# Side-chain edits in a nanobody designed against a DUF6626 protein

A tyrosine on a helix marks the binding site on the target, a DUF6626 family protein from Alteromonadales, and both CDR1 and CDR3 of the starting nanobody rest against it. All structures and binding outcomes here are computed predictions, with no measurements behind them.

Target sequence: MQLQDVYAQLKSMNLCKSKYQFSSEFLGMSKGYYSSVVLTRNDKPSICVLSILEYTLKVLASANNGSKNMIAFGSQNKLLWLAEQVRFLIDENCRSRKRKVYSF

Starting nanobody: EVQLVESGGGLVQPGGSLRLSCTTSTSIFSFALMGWYRQAPGKQRELVASIMRGSYANYADSMKGRFTISRDNARNTVFLEMNNLTTEDTAVYYCNAIGESSRGEPEHYWGQGTQVTVSS

Predicted starting complex, target first:
């Protein structure tokens, strides 16, 4: 799963309304970060940015607990699944960096 | 120590309005999400509304259009404006804030609650 897939899922759940909101509220970056740095420049987000996203998804999932009638938050299980996908991206990024260090 | 203090509850007639306030003892920017929950006697606690750090708000379906959540960052305060109240809105209303534990996991903080009673 790519970062663009996470954004698309959040939009479909009505939890994120724009790329502007995604950058600032979910990634903890400037409002233009997602569209300019990620989409246009094709730069990979740092582990710190991905960790903020993972945390924010877990926050929304924990707020959604026992609140099955909230349209804006979607299901808790889907939010937790998205956080796991972000954790997988973090772990792959770390694993790739480890291979670089040890191959020298 | 994080403390949340609710105020603004009370007795109101059906169709009336109330404004609840929740003041935090720490910077409101410490919390990724703040919100209001309510619990009526014999019911489970339910989420009413929440607001993200950048002021994006979400509402439970039954409250949409009647309730408004907002935040005043300078005063470390979150508000819940409640309009067109009915007897079914009678509950204890709790402020909630979600911070980060030392392990990076969501950690919930709760106020003591403020009673809202809608009765003629």
């Amino acid at each position: 799963m790519q970062l663009q897939d996470v954004y698309a899922q959040l939009k479909s759940m009505n939890l994120c309304k724009s790329k502007y909101q995604f950058s600032s509220e979910f990634l903890g970056m400037s409002k233009g970060y997602y569209s300019s740095v990620v989409l246009t420049r094709n730069d990979k987000p740092s582990i710190c940015v991905l960790s903020i996203l993972e945390y924010t998804l877990k926050v929304l999932a924990s707020a959604n607990n026992g609140s099955k009638n909230m349209i804006a938050f979607g299901s808790q299980n889907k939010l937790l699944w998205l956080a796991e996908q972000v954790r997988f991206l973090i772990d792959e990024n770390c694993r790739s960096r480890k291979r670089k260090v040890y191959s020298f | 120590e994080v403390q949340l203090v609710e105020s603004g509850g009370g007795l109101v007639q059906p169709g009336g309005s109330l404004r609840l306030s929740c003041t935090t003892s720490t910077s409101i920017f410490s919390f990724a999400l703040m919100g209001w929950y309510r619990q009526a006697p014999g019911k489970q606690r339910e989420l009413v509304a929440s607001i993200m750090r950048g002021s994006y708000a979400n509402y439970a379906d039954s409250m949409k259009g009647r309730f408004t959540i907002s935040r005043d960052n300078a005063r470390n305060t979150v508000f819940l404006e409640m309009n067109n109240l009915t007897t079914e809105d009678t509950a204890v209303y709790y402020c909630n804030a979600i911070g980060e534990s030392s392990r990076g996991e969501p950690e919930h903080y709760w106020g003591q609650g403020t009673q809202v009673t809608v009765s003629s």

Numbering runs sequentially along each chain and follows no antibody scheme. Target residues are always labelled as such, and all others belong to the binder. At the start, CDR1 and CDR3 cover the helix from target Y55 to A63, while CDR2 reaches target Q21, E25, F26, A72 and F73. Each variant is made from and compared with the parent, the best design so far.

## 1. S55Y, Y56H and I98M

In CDR2, S55 grazes target E25 and Y56 lies against target Q21 and E25. In CDR3, I98 rests on target V59 and A63. For these edits together, the predicted binding verdict is strongly unfavorable. The variant cannot be placed reliably on the target, so no contact explains the loss, and the parent stays.

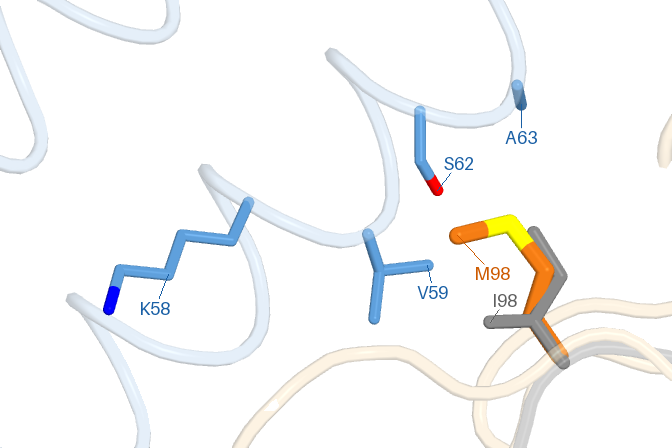
I98M laid onto the parent's pose near target V59 and A63, with the old side chain gray, the new one orange and target residues blue. These views use one predicted model apiece and draw its polar contacts as dashes; only those that persist from model to model count as bonds in the text.

## 2. Y56R

This edit replaces only the tyrosine lying against target Q21 and E25. The variant's modelled grip on the target loosens. R56 hydrogen-bonds to the backbone of target N14 and L15, and its own backbone bonds to target E25, but it also presses against target K17. Repulsion between the two positive charges probably outweighs the added bonds.

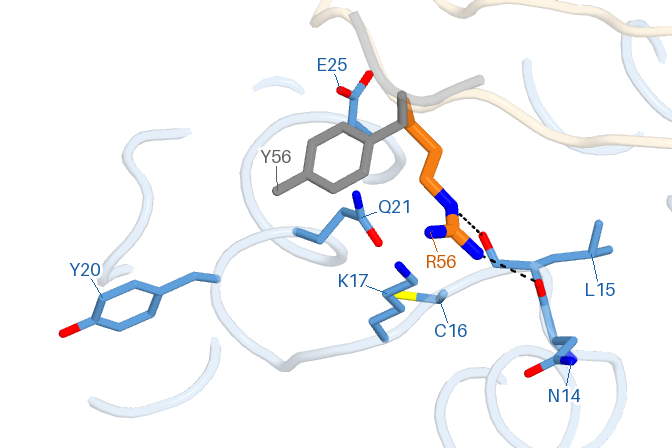
Y56R among target N14, L15, K17 and E25.

## 3. M52W and N58S

Both positions are in CDR2, where M52 touches target E25 and F26, and N58 touches target A72 and F73. The variant is predicted to be roughly affinity-preserving, and the parent is retained. W52 extends to target T56 and L60, but S58 keeps only target F73, and L33 loses target L60. These gains and losses may cancel.

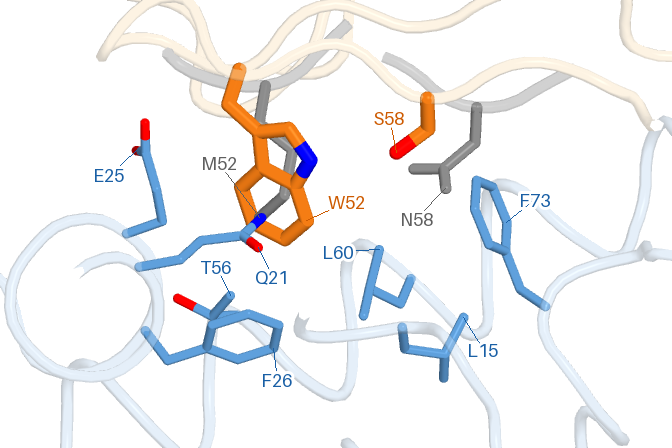
M52W and N58S with target E25, F26, T56, L60 and F73.

## 4. M52A and G104V

M52 sits on target E25 and F26, while G104 in CDR3 only brushes target Y55. Introducing the pair greatly lowers predicted affinity, and no dependable model of the complex emerges. Alanine may leave a cavity, or valine may strain a loop that relies on glycine's flexibility, but the effects cannot be separated.

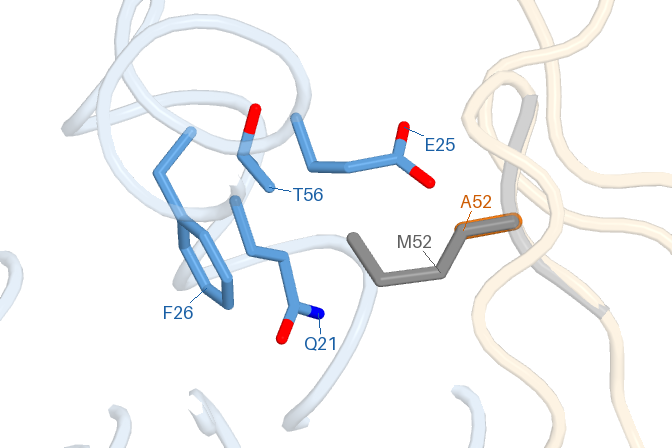
M52A laid onto the parent's pose beside target E25 and F26.

## 5. S55T, Y56Q and P106S

S55 skims target E25, Y56 meets target Q21 and E25, and P106 in CDR3 nestles among target Y55, K58 and V59. The computed verdict on binding is strongly unfavorable, and the variant's position on the target is uncertain. Losing proline, which both stiffens a loop and offers a nonpolar surface, is one plausible cause.

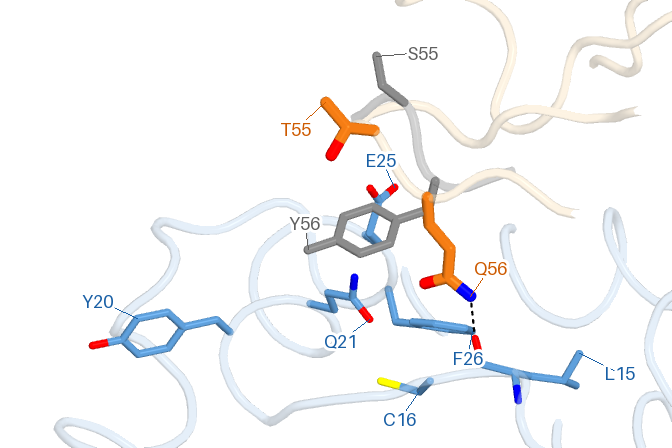
Y56Q and S55T near target Q21 and E25.

## 6. Y56D

Aspartate replaces the ring that lies on target Q21 and E25. The predicted grip neither tightens nor loosens appreciably, so the parent keeps Y56. D56 holds both contacts and adds a backbone hydrogen bond to target E25, which may offset the closeness of their negative charges. An aromatic ring appears dispensable here.

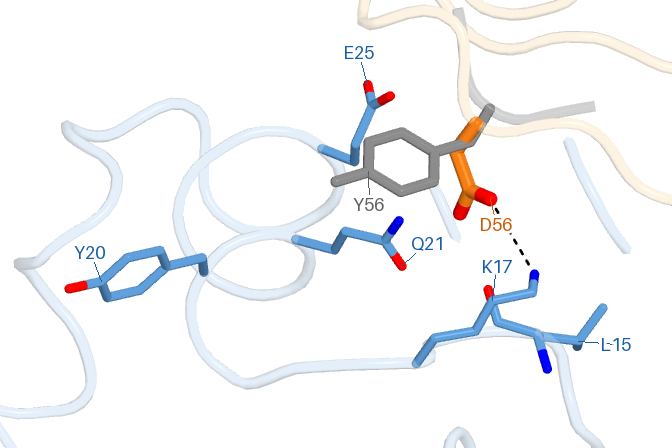
Y56D with target K17, Q21 and E25.

## 7. N58Q and P106R

N58 contacts target A72 and F73, and P106 contacts target Y55, K58 and V59. This variant is predicted to be severely affinity-lowering, and it yields no trustworthy binding geometry. Arginine would remove the proline ring and bring positive charge toward target K58, although the longer amide at position 58 could also be responsible.

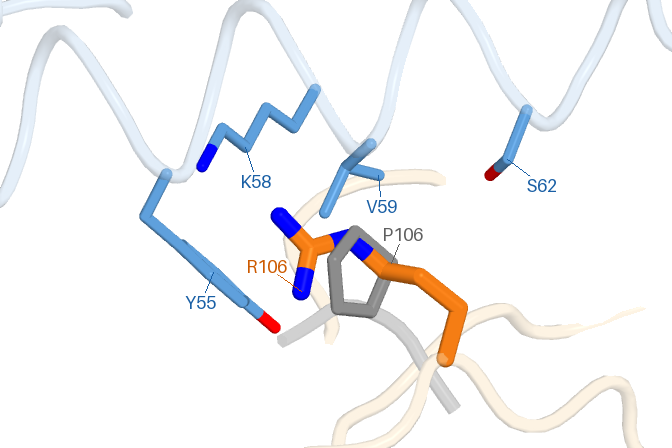
P106R with target Y55, K58, V59 and S62.

## 8. G54L

G54 in CDR2 has no side chain and holds target E25 through a backbone hydrogen bond. Introducing G54L raises the binder's predicted affinity, and this variant becomes the parent. L54 keeps the bond and lays its side chain across target S24 and E25. The gain likely comes from covering more surface while preserving the existing backbone interaction.

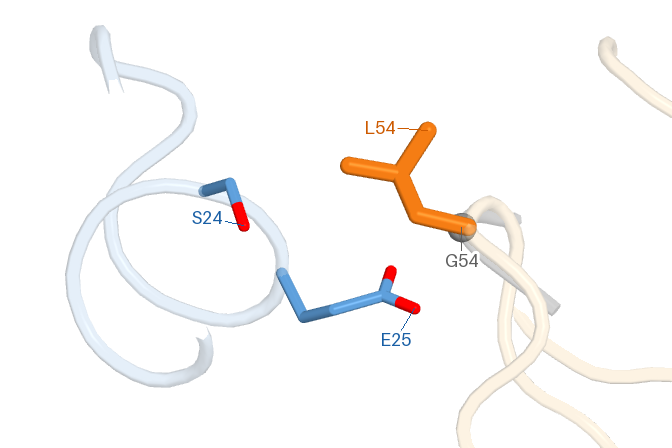
G54L beside target S24 and E25.

## 9. A32K, M52F and Y59M

A32 in CDR1 touches target Y55 and V59, M52 touches target E25 and F26, and Y59 in CDR2 has no consistent partner. The predicted binding verdict is favorable, and all three edits pass into the parent.

K32 keeps alanine's contacts and hydrogen-bonds to target T56 and the backbone of target E25. F52 adds contacts with target T56 and L60, while M59 just grazes target A72 and F73. Elsewhere, E100 gains a backbone bond to target Y55, and L33, Q44 and S50 lose target L60, K68 and F73, respectively. Both K32 and F52 bridge two helical stretches of the target, which may explain the gain, though neither edit is tested alone.

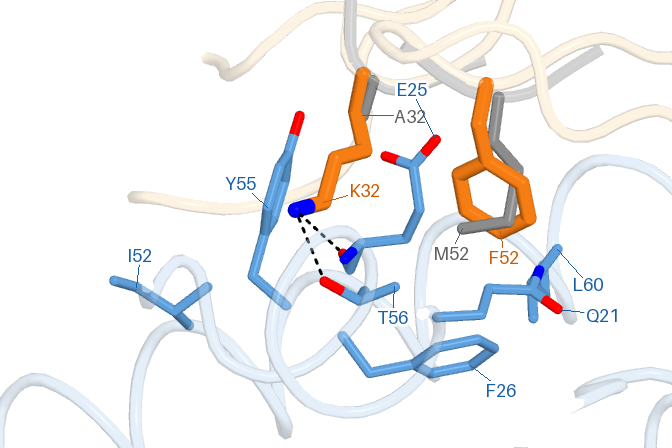
M52F and A32K with target E25, F26, Y55, T56 and L60.

## 10. K32T, F52L and H108Y

K32 bonds to target E25 and T56, F52 lies among target E25, F26, T56 and L60, and H108 in CDR3 hydrogen-bonds to target S62. The modelled grip loosens sharply, leaving no reliable complex to inspect. The smaller threonine and leucine may fail to span the site, and tyrosine may not reproduce histidine's bond.

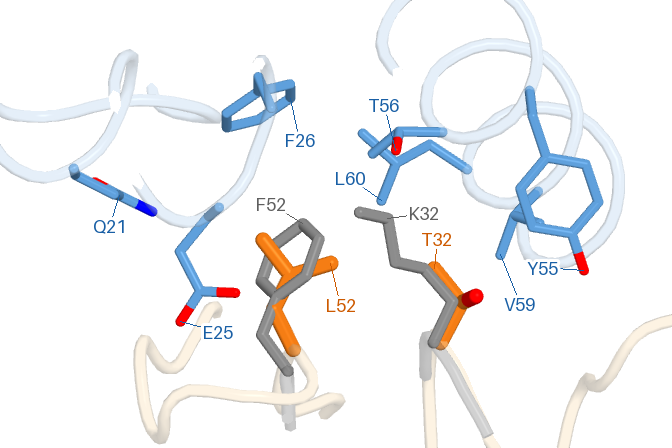
K32T and F52L with target E25, F26, T56 and L60.

## 11. R53G, N58L and G99I

R53 in CDR2 brushes target E25, N58 rests on target F73, and G99 in CDR3 bonds through its backbone to target Y55. The combination is computed to be strongly affinity-lowering. G53 still brushes target E25, but L58 leaves target F73 and merely grazes target L60, and I99 loses the backbone bond. L54 and I98 also stop packing against target E25 and A63, respectively. Such scattered losses suggest that the binder sits differently.

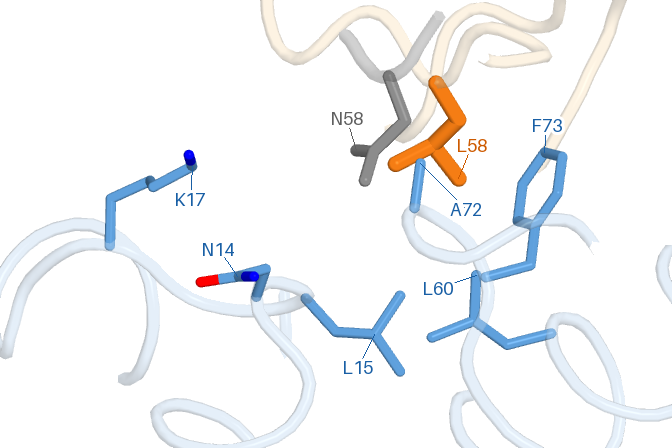
N58L with target L60, A72 and F73.

## 12. F52H, L54M and Y56W

All three CDR2 residues touch target E25, with F52 also reaching target F26, T56 and L60, and Y56 reaching target Q21. Introducing these edits greatly lowers expected affinity. H52 retains only target E25, M54 has no stable contact, and W56 touches target Q21 and hydrogen-bonds to target S24. The more polar histidine may suit phenylalanine's niche poorly, or the bulky tryptophan may displace the loop.

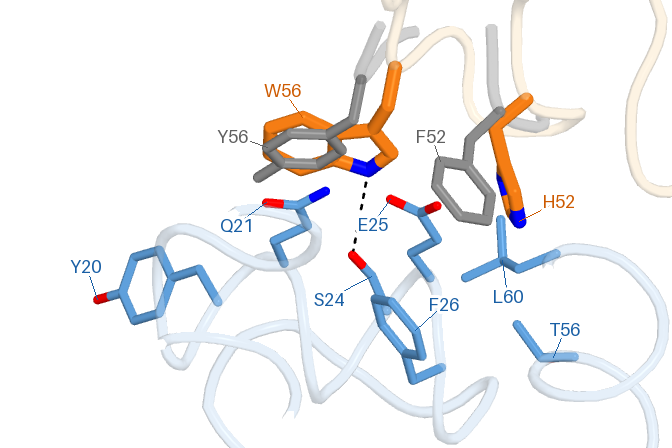
Y56W and F52H with target Q21, S24, E25 and F26.

## 13. R53K and G99L

R53 makes glancing contact with target E25, and the G99 backbone bonds to target Y55. For this pair, the predicted binding verdict is favorable, and both edits are carried forward. K53 and L99 make the same contacts as their predecessors, while I98 loses target A63 and E100 loses its bond and packing with target Y55. The contacts do not explain the improvement.

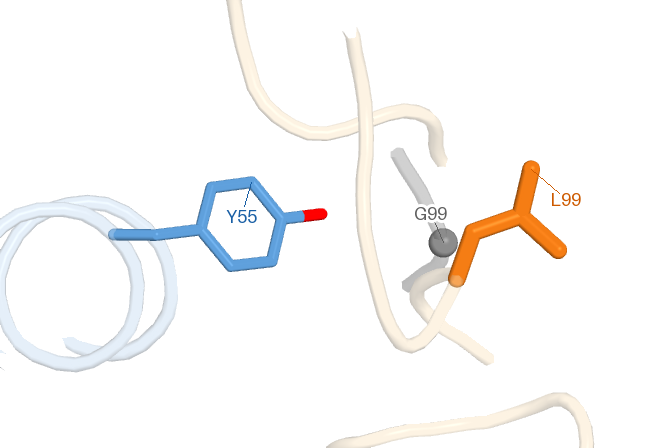
G99L beside target Y55.

## 14. E100L

In the new parent, E100 of CDR3 only skims target Y55. The predicted grip of the E100L variant loosens greatly. L100 settles on target Y55 and V59, I98 regains target A63, E105 forms a salt bridge with target K58, and the A57 backbone bonds to target K17. However, L99 loses its backbone bond to target Y55, and P106 comes off the same tyrosine. The parent's arrangement around that ring may matter more than the added contacts.

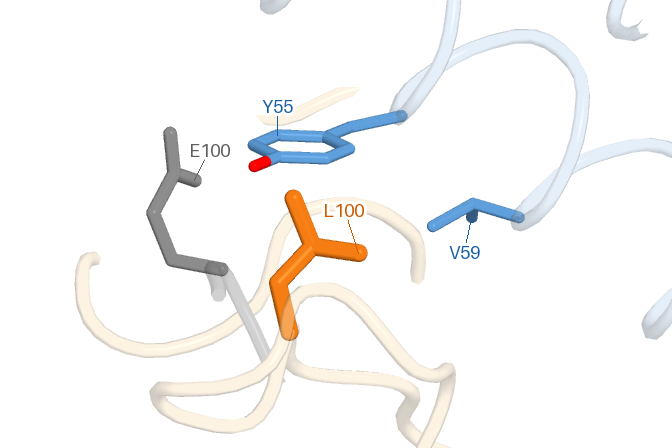
E100L near target Y55 and V59, with the parent laid onto the variant's pose.

## 15. F52M, M59Y and L99G

These edits restore three starting residues. F52 contacts target E25, F26, T56 and L60, M59 grazes target A72 and F73, and L99 bonds to target Y55. The variant is predicted to be affinity-lowering. M52 falls short of target T56 and L60, Y59 has no lasting contact, and G99 keeps the backbone bond. L33 regains target L60, and S101 adds a backbone bond to target Y55. Reduced packing at position 52 is a plausible cause, though the other reversions may contribute.

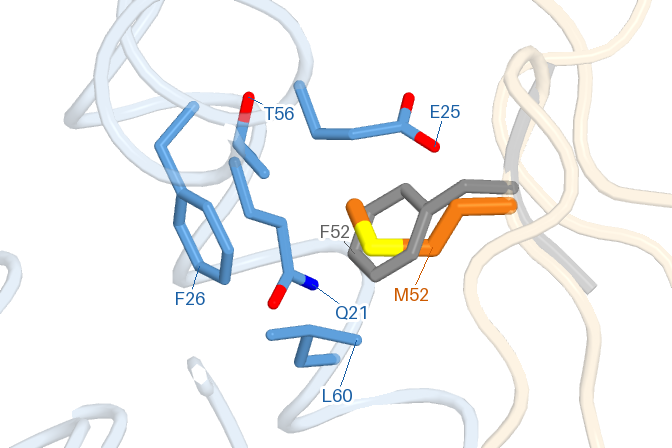
F52M with target E25, F26, T56 and L60.

## 16. K32R and I98W

K32 bonds to target E25 and T56 and runs along target Y55 and V59, while I98 rests on target V59. Introducing the two larger residues lowers computed affinity. R32 keeps only the bond to target T56. W98 spreads over target V59, S62 and A63, and both P106 and H108 lose target S62. Tryptophan may crowd out its neighbors, and arginine may fit less snugly than lysine despite sharing its charge.

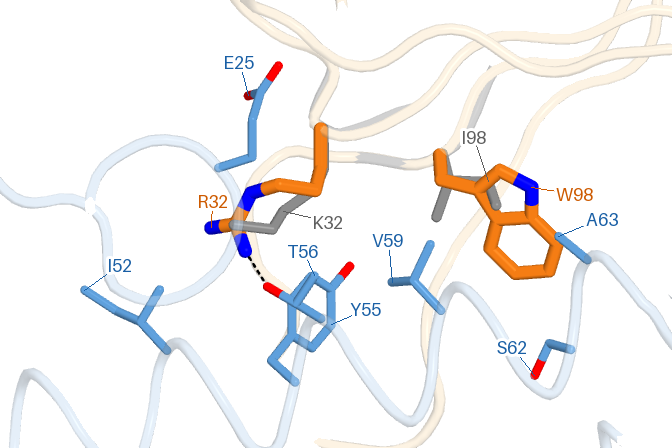
K32R and I98W with target T56, V59, S62 and A63.

## 17. S55Y

S55 in CDR2 has only a faint contact with target E25. Looking at S55Y alone, the predicted binding verdict is unfavorable, and the parent stands. The new tyrosine touches target E25 just as faintly, so the contacts offer no reason for the loss.

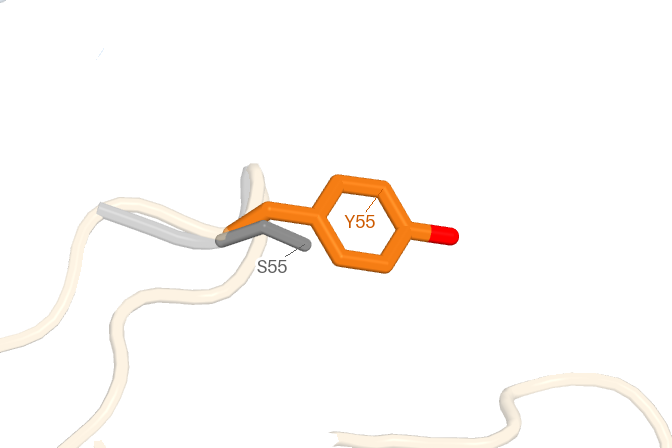
S55Y, with no target residue near enough to be drawn.

## The final design and what the target favors

The best design overall is variant 13, which carries A32K, M52F, R53K, G54L, Y59M and G99L. It is predicted to bind far better than the starting nanobody, and its interface is modelled with confidence.

Final nanobody: EVQLVESGGGLVQPGGSLRLSCTTSTSIFSFKLMGWYRQAPGKQRELVASIFKLSYANMADSMKGRFTISRDNARNTVFLEMNNLTTEDTAVYYCNAILESSRGEPEHYWGQGTQVTVSS

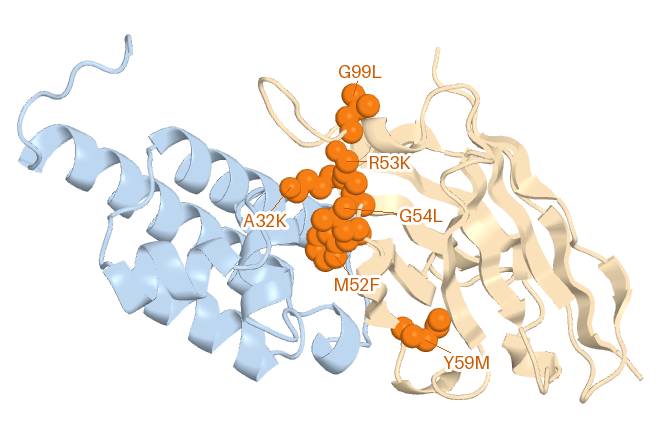
The final complex, with the target pale blue, the binder pale orange and side chains that differ from the start as orange spheres.

The predictions favor a binder that bridges target E25 and F26 to the helix bearing target T56 and L60. A long, slender hydrogen-bond donor at position 32 and a nonpolar ring at 52, here lysine and phenylalanine, do this together. Leucine at 54, the only edit to improve predicted binding on its own, covers target S24 and E25.

Along the helix bearing target Y55, the favored arrangement keeps the backbone bond from position 99, proline at 106, a moderately sized nonpolar residue at 98 and histidine at 108 bonded to target S62. L47 and N58 cover target F73, and Y37 bonds to the backbone of target A63. Support for these choices comes from combined edits or from the modelled structure alone.

The predictions disfavor arginine at 56 beside target K17, although aspartate is tolerated there. They also disfavor tyrosine at 55, leucine at 100, and combinations that shrink residue 52 or replace P106. Added contacts appear most useful when they leave the existing backbone bonds from positions 54 and 99 in place.